Side-chain changes in a nanobody against a bacterial archease domain-containing protein

The target is an archease domain-containing protein from bacteria: MKFQYFPHTADIRMKVEGSSFMEIMVAGILGMANILKEDICNSEDSFEIKSNIVLKATDQTCLLIDFLSEVLSHSYLEKSIYCKVNFIKLTATDIIADIYGKKTIGFDEEIKAVTYHEAEVVKTNGNTWETFIIFDI

The starting nanobody, numbered sequentially along its chain, is: EVQLVESGGGLVQPGGSLRLSCAASGGTISSDVMGWFRQAPGKEREFVAAILQSDGFTAYADSVKGRFTISADNSKNTAYLQMNSLKPEDTAVYYCAKINVRSDVDWGQGTLVTVSS

Backbone model:
Amino acid sequence: MKFQYFPHTADIRMKVEGSSFMEIMVAGILGMANILKEDICNSEDSFEIKSNIVLKATDQTCLLIDFLSEVLSHSYLEKSIYCKVNFIKLTATDIIADIYGKKTIGFDEEIKAVTYHEAEVVKTNGNTWETFIIFDI
Amino acid sequence: EVQLVESGGGLVQPGGSLRLSCAASGGTISSDVMGWFRQAPGKEREFVAAILQSDGFTAYADSVKGRFTISADNSKNTAYLQMNSLKPEDTAVYYCAKINVRSDVDWGQGTLVTVSS
């Protein structure tokens, strides 16, 4: 009888695109929610769970990752998946927002971390914003 | 490492006023994001107010708008929450918070506010 540990590296690589930094934030929320439970945000009905987020970061890339990490933390604490965001204040480095979601009895996939790896929020020609986001599963 | 100490809580009648203070030591709060949060018995901690000192922007929870005012005095390294027209539903432990980068938050120990006849 024996047991042995092996390193486990599973991740999901997601690209988000939009016409603004705000749209990148929304796309990030919806993409993360769909990993946690497929299609849970396709209904625009009621969202019975509300949480508030206040964050400061050094740049837009860090703000996005920290924002998604904070939303993920709320999902585990509240056993919920967040689908909607109301931005009270959004700058390149600061956010005050309300997030809205649904209680769930489980997740299809668990996310261990929202990583900074390959994340770089950029504005391309023609007002397109984009970044990659890597989730550690 | 900043330490935050709240004071000014106590027992007050409905319609009354209190001013909470949050004195910081071990670092300055200038140019920071400061917040007040509260936790009522049997409830989760909830957002009350924030001030972004970089541009002076203030935000409030809907339940306290028009009654509460957040401010800071950098010469005293202190943040404040002026609470007016207090209601029984404002009863909670109030926490001061300094919002740092990388989702780090410095919390105070809390000060109890009780609004009761």
């Amino acid at each position: 009888m024996k047991f042995q540990y092996f390193p486990h590296t599973a991740d999901i690589r997601m690209k988000v695109e939009g016409s603004s930094f705000m749209e990148i934030m929304v796309a990030g929320i919806l993409g993360m929610a769909n990993i946690l439970k497929e299609d849970i945000c396709n209904s625009e009905d009621s969202f019975e769970i509300k949480s508030n987020i206040v964050l400061k970061a050094t740049d837009q890339t860090c703000l996005l990752i920290d924002f998604l990490s904070e939303v993920l933390s709320h999902s585990y604490l509240e056993k919920s998946i967040y689908c909607k965001v109301n931005f009270i204040k959004l700058t390149a480095t600061d956010i005050i927002a309300d997030i809205y979601g649904k209680k769930t009895i489980g997740f299809d996939e668990e996310i261990k971390a929202v990583t900074y790896h390959e994340a770089e929020v950029v504005k391309t020609n023609g007002n397109t914003w984009e970044t990659f986001i890597i989730f550690d599963i | 490492e900043v330490q935050l100490v709240e004071s000014g809580g106590g027992l007050v009648q409905p319609g009354g006023s209190l001013r909470l203070s949050c004195a910081a030591s071990g670092g300055t709060i200038s140019s920071d994001v400061m917040g007040w949060f509260r936790q009522a018995p049997g409830k989760e901690r909830e957002f009350v107010a924030a001030i972004l000192q970089s541009d002076g922007f203030t935000a409030y929870a809907d339940s306290v708008k028009g009654r509460f005012t957040i401010s800071a005095d950098n010469s005293k390294n202190t943040a404040y929450l002026q609470m007016n027209s207090l209601k029984p539903e404002d009863t909670a432990v109030y926490y001061c918070a300094k919002i740092n980068v990388r989702s780090d938050v410095d919390w105070g120990q809390g000060t109890l506010v009780t609004v009761s006849s």

All structures and binding outcomes here are computational predictions of how well the two proteins fit together, and none has been measured.

1. With p.Val33Leu in CDR1, the modelled interface deteriorates. The binder's Val33 packs against target Lys56, whereas leucine rests on the nearby Val54. The binder also loses the salt bridge from Asp32 to target Lys56 and the packing of Leu52 on target Ile96. The longer side chain probably nudges its neighbours out of place, and the starting design remains the incumbent.

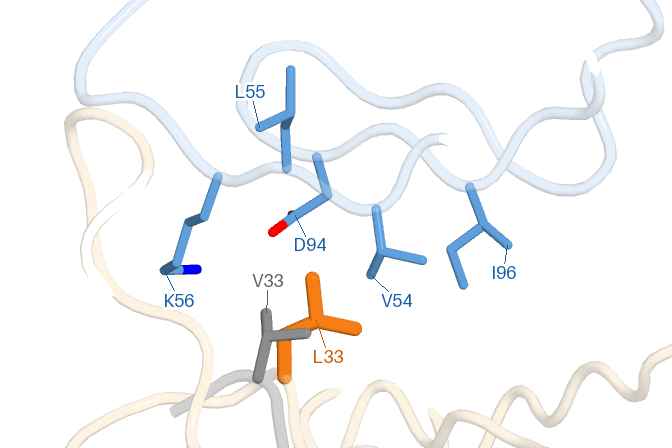
The p.Val33Leu change beside target Val54, Lys56 and Ile96, with the old side chain in gray, the new one in orange and target residues in blue. Each close-up shows one of several predicted models, with close polar atoms joined by dashes; the description keeps to bonds found in a majority of the models.

2. The CDR2 change p.Phe57Tyr makes the modelled interface deteriorate sharply. In the incumbent, Phe57 lies on target Ile88, Lys89 and Ile96, a strand surface to which even the lysine can contribute a hydrocarbon stem. The mutant cannot be placed with confidence. Its only addition is a hydroxyl, which may lack room or a hydrogen-bonding partner on this greasy patch.

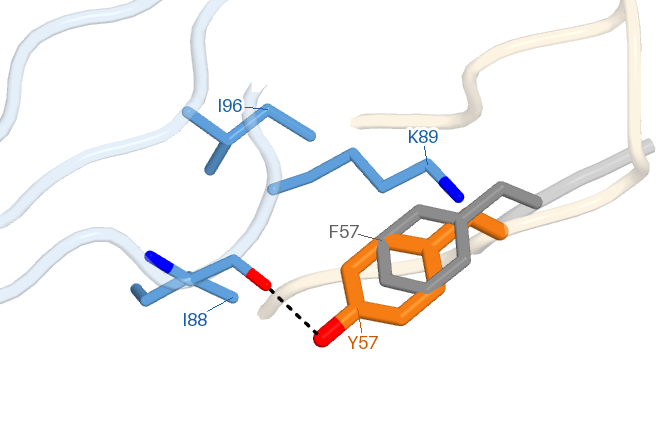
The p.Phe57Tyr change with target Ile88, Lys89 and Ile96.

3. Two CDR1 changes come together, p.Ser31Gln and p.Val33Pro, and the modelled interface improves. Gln31 keeps the backbone hydrogen bond that serine makes to target Lys56, and Pro33 packs on that lysine as valine does, so the contacts do not explain the gain. Proline might steady the loop, but neither change can be credited separately. Both are carried forward in the new incumbent.

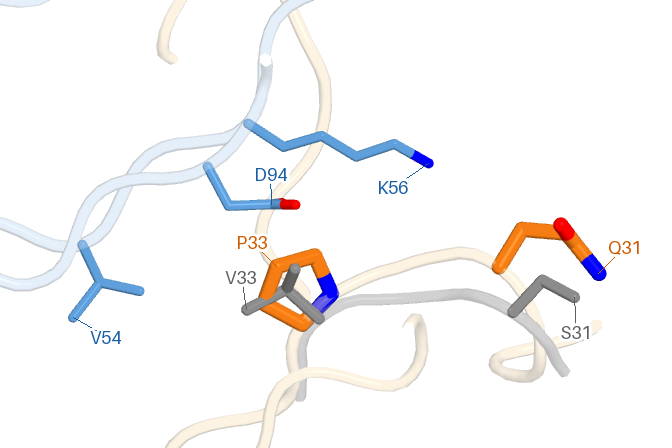
The p.Ser31Gln and p.Val33Pro changes with target Val54, Lys56 and Asp94.

4. A large deterioration of the modelled interface follows p.Pro33Gly. Glycine removes the ring that rests on target Lys56 and frees the CDR1 backbone, and no reliable pose emerges. Taken with the leucine mutant, this suggests that binder position 33 needs a side chain, but a compact one.

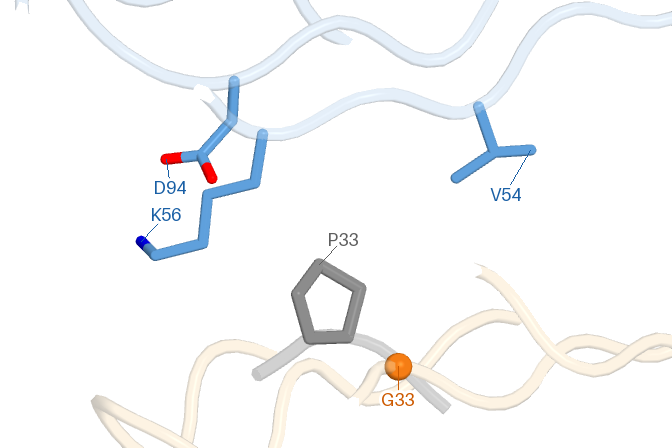
The p.Pro33Gly change with target Val54, Lys56 and Asp94.

5. Pairing p.Phe57Glu in CDR2 with p.Val101Met in CDR3 causes the modelled interface to deteriorate severely. The first puts a charge where the binder's ring covers target Ile88, Lys89 and Ile96. The second puts a long, flexible side chain where valine sits against target Lys56 and Ala57. The binding arrangement becomes uncertain, and this mutant cannot tell us how much each change contributes.

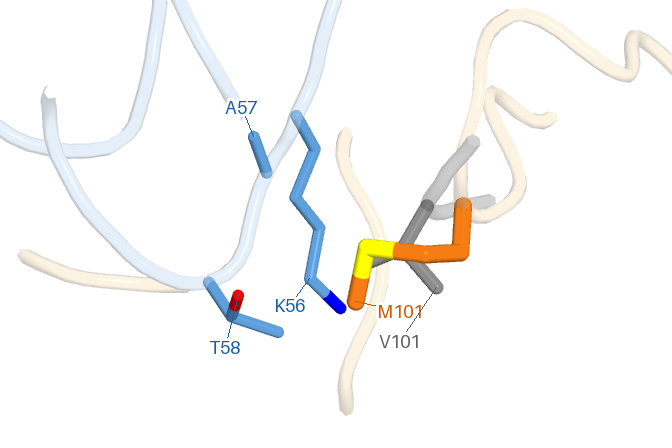
The p.Val101Met change with target Lys56, Ala57 and Thr58.

6. Under p.Asn100Ile, in CDR3, the modelled interface deteriorates greatly. The binder's Asn100 only grazes target Lys56, yet the isoleucine mutant has no dependable pose. Direct contacts do not account for this. Asparagine may help shape the loop that presents the binder's Ile99 and Val101, a job that a branched, nonpolar residue could do poorly.

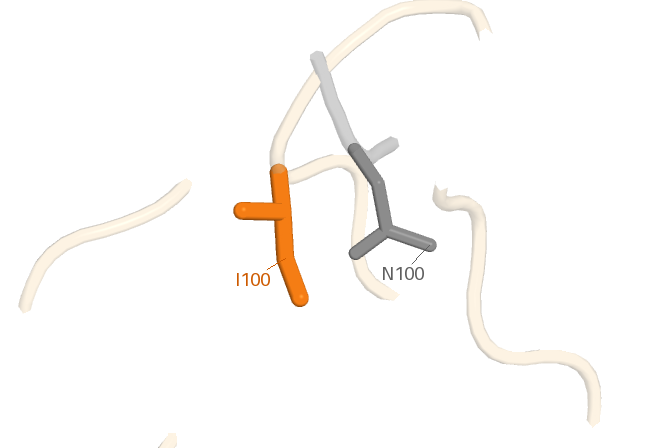
The p.Asn100Ile change, with no target residue near enough to be drawn.

7. The modelled interface deteriorates steeply with p.Arg102Ile, also in CDR3. The binder's arginine makes only glancing contact with target Lys56, Asp66 and Tyr116, and without it the nanobody is not confidently positioned. Such light contacts explain little. A positive charge near the acidic Asp66 may be useful, or isoleucine may disturb the loop.

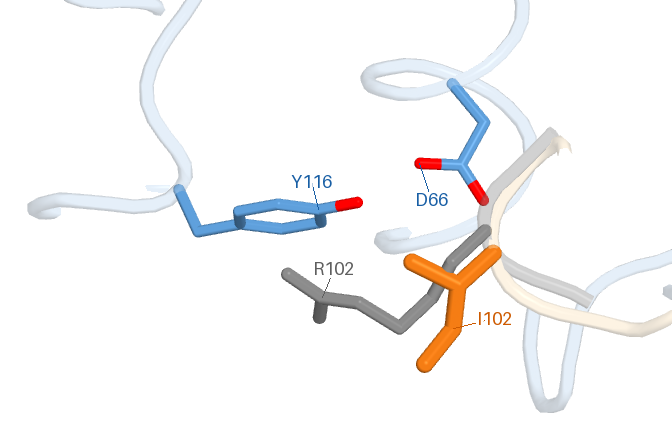
The p.Arg102Ile change with target Asp66 and Tyr116.

8. Combining p.Leu52Ile and p.Phe57Ile in CDR2, we see the modelled interface deteriorate markedly. The binder's Leu52 packs on target Lys89, Asp94 and Ile96, sharing the lysine and isoleucine with Phe57. Both replacements are still hydrophobic, but the mutant finds no convincing pose. Shape therefore seems to matter here, since isoleucine branches close to the backbone and offers no flat ring, though either change could be responsible.

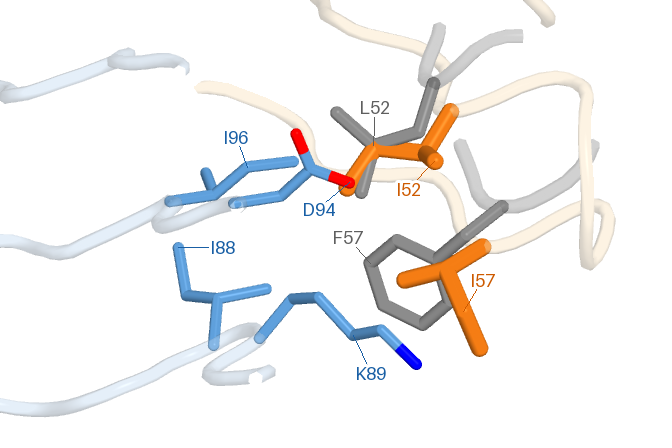
The p.Leu52Ile and p.Phe57Ile changes with target Ile88, Lys89, Asp94 and Ile96.

9. With p.Phe57Trp the modelled interface deteriorates heavily. Tryptophan keeps an aromatic ring at this CDR2 position, but phenylalanine's packing on target Ile88, Lys89 and Ile96 gives way to an uncertain placement. Like tyrosine, it is larger and carries a polar group, so the site appears to have little tolerance for additions to a plain phenyl ring.

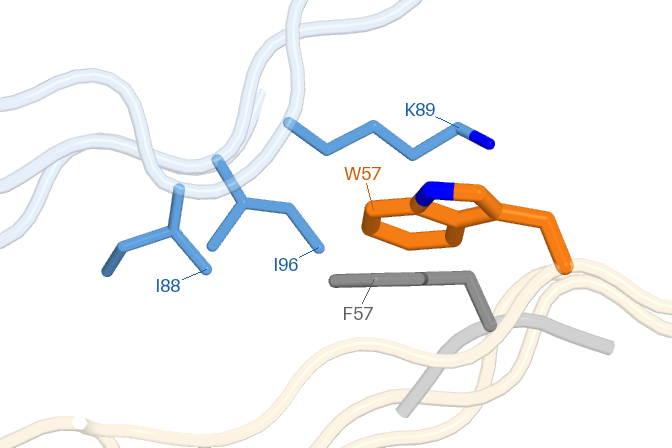
The p.Phe57Trp change with target Ile88, Lys89 and Ile96.

10. The CDR1 pair p.Asp32Phe and p.Pro33Leu brings a major deterioration of the modelled interface. In the incumbent, both residues engage target Lys56, Asp32 through a salt bridge and Pro33 through packing. The mutant removes the negative charge, adds bulk at both positions and yields no trustworthy pose. Losing the salt bridge is a plausible cause, but leucine at 33 is already unfavourable in the starting design.

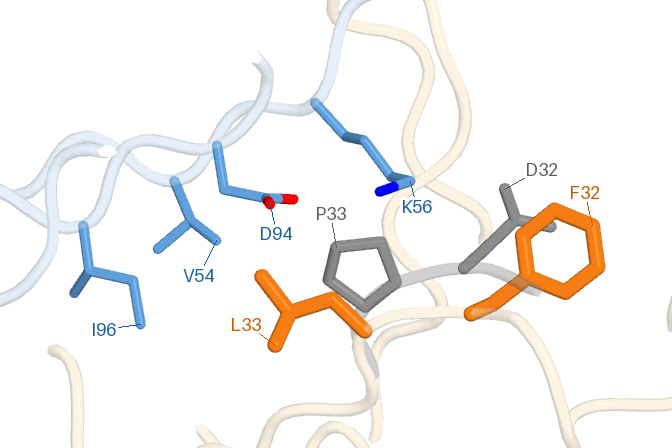
The p.Asp32Phe and p.Pro33Leu changes with target Val54, Lys56, Asp94 and Ile96.

11. Introducing p.Ser103Phe into CDR3 makes the modelled interface deteriorate substantially. The binder's serine just brushes target Leu55, Asp66 and Glu70, while phenylalanine packs against all three and Ser69 as well. More contact evidently is not enough. Apart from Leu55, these residues belong to a polar, acidic helix face, and the ring probably screens its carboxylates from water without offering them a partner.

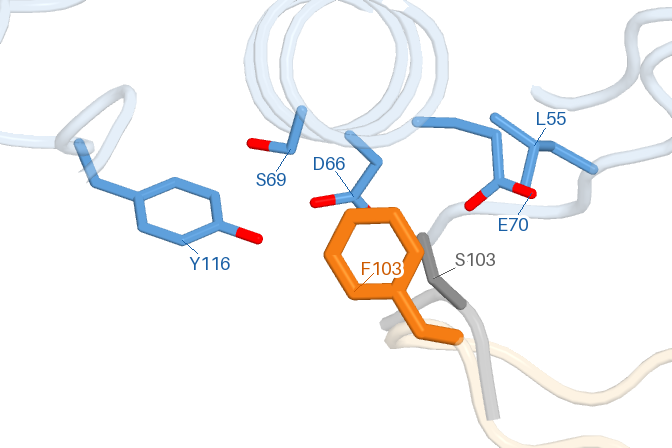
The p.Ser103Phe change with target Leu55, Asp66, Ser69 and Glu70.

12. When p.Pro33Phe in CDR1 accompanies p.Leu52Phe in CDR2, the modelled interface deteriorates badly. Large rings replace the binder's proline on target Lys56 and its leucine on target Lys89, Asp94 and Ile96, and the pose can no longer be trusted. Crowding against the target's strands is a reasonable guess, although it cannot be assigned to one position.

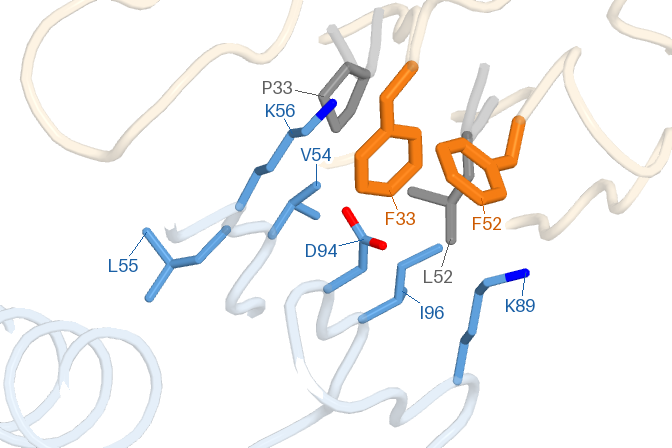
The p.Pro33Phe and p.Leu52Phe changes with target Val54, Lys56, Lys89, Asp94 and Ile96.

13. For p.Asp55Gly in CDR2 together with p.Ser103Glu in CDR3, the modelled interface deteriorates by a wide margin. Glycine cannot make the salt bridge that the binder's Asp55 forms with target Lys89. Glutamate, in place of the lightly touching serine, would bring a negative charge towards target Asp66 and Glu70. Either electrostatic cost could contribute, but no well-defined complex is predicted in which to check.

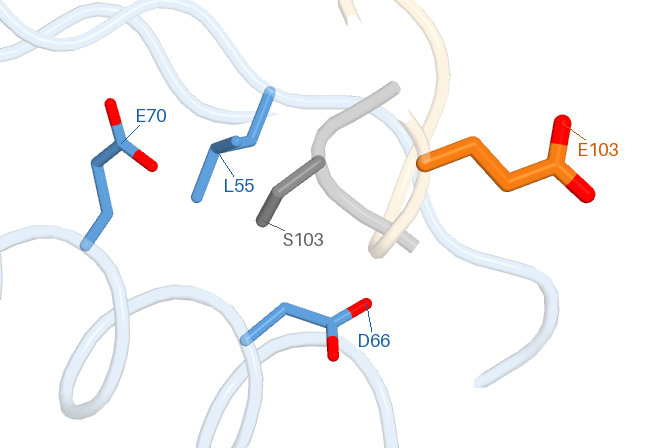
The p.Ser103Glu change laid onto the incumbent's pose, with target Leu55, Asp66 and Glu70.

14. The changes p.Asp55Glu and p.Phe57Gln, both in CDR2, produce a pronounced deterioration of the modelled interface. Glutamate retains the charge that pairs with target Lys89 but lengthens its reach, while glutamine substitutes a polar amide for the ring on target Ile88, Lys89 and Ile96. The mutant's placement is unresolved. Given the other results at binder position 57, the missing ring is a likely cause, leaving open whether glutamate alone would be tolerated at 55.

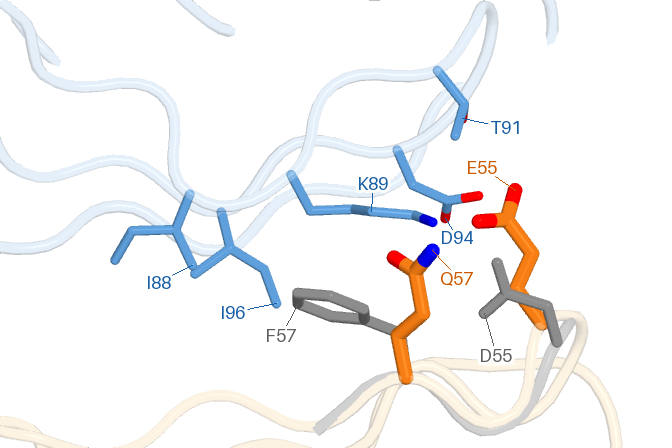
The p.Asp55Glu and p.Phe57Gln changes laid onto the incumbent's pose, with target Ile88, Lys89, Asp94 and Ile96.

15. With p.Ser103Arg in CDR3, the modelled interface improves greatly. Where serine hardly reaches the target, arginine packs along target Asp66, Ser69 and Glu70, forms a salt bridge with Glu70 and hydrogen-bonds to Ser73. Phenylalanine covers much of the same helix face to poor effect, so the gain most likely comes from arginine's positive charge and hydrogen-bond donors. This mutant becomes the incumbent.

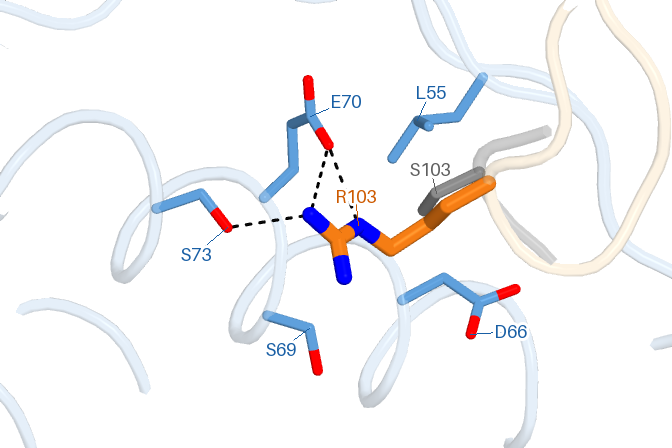
The p.Ser103Arg change with target Asp66, Ser69, Glu70 and Ser73.

16. Made alone on the new incumbent, p.Phe57Glu causes the modelled interface to deteriorate sharply. Glutamate still packs on target Lys89, but gives up the ring's contacts with Ile88 and Ile96, and the binder's framework residue Phe47 loses its packing on target Val54. An acid beside a lysine might look attractive, yet no salt bridge appears. The site seems to need nonpolar cover, and the incumbent keeps Phe57.

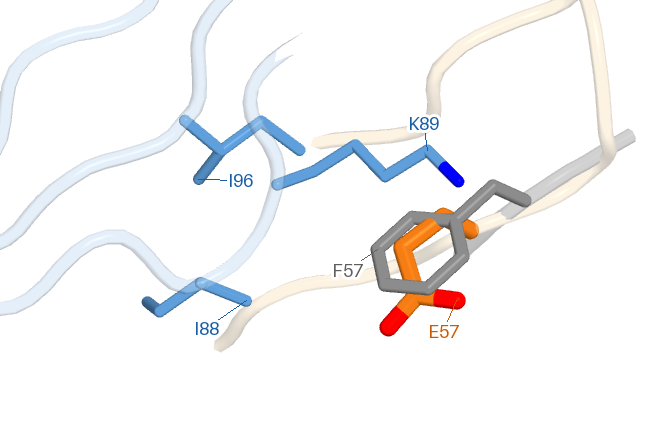
The p.Phe57Glu change with target Ile88, Lys89 and Ile96.

The best design overall is mutant 15, carrying p.Ser31Gln, p.Val33Pro and p.Ser103Arg. Its interface is confidently predicted and far better than that of the starting nanobody.

Its sequence is: EVQLVESGGGLVQPGGSLRLSCAASGGTISQDPMGWFRQAPGKEREFVAAILQSDGFTAYADSVKGRFTISADNSKNTAYLQMNSLKPEDTAVYYCAKINVRRDVDWGQGTLVTVSS

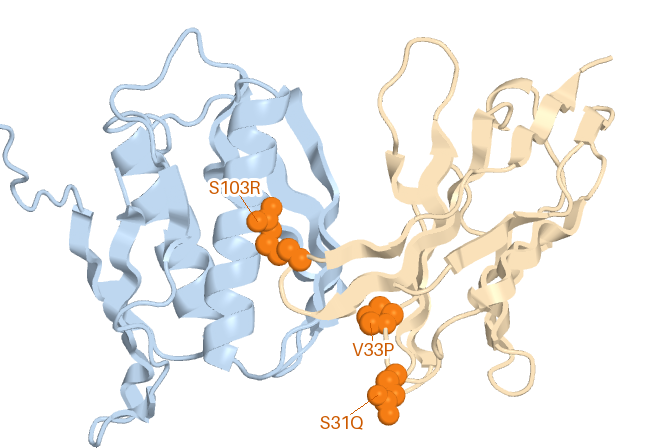
The final complex, with the target in pale blue, the binder in pale orange and the side chains that differ from the start as orange spheres.

The predictions favour a binder that fits the target's strands closely and meets its acidic helix with a positive charge. Around target Lys56, that means a backbone hydrogen bond from binder residue 31, an acid at 32, a compact side chain such as proline at 33, and Val101 packing alongside. On the patch formed by target Ile88, Lys89 and Ile96, they favour phenylalanine at binder position 57, supported by Leu52 and Ala59, with Asp55 pairing with the lysine. The binder's Phe47, Ala50 and Ile99 cover target Val54, although none of these is varied here. Facing target Glu70 and Ser73, arginine at binder position 103 gives the clearest gain.

The predictions disfavour glycine or added bulk at binder position 33, every tested replacement for Phe57, and an aromatic ring at 103. They also argue against isoleucine in place of the binder's Asn100 or Arg102, which matter more than their slight contacts suggest. The preferences at binder positions 31, 32, 52, 55 and 101 are less certain, because each is only changed alongside another residue.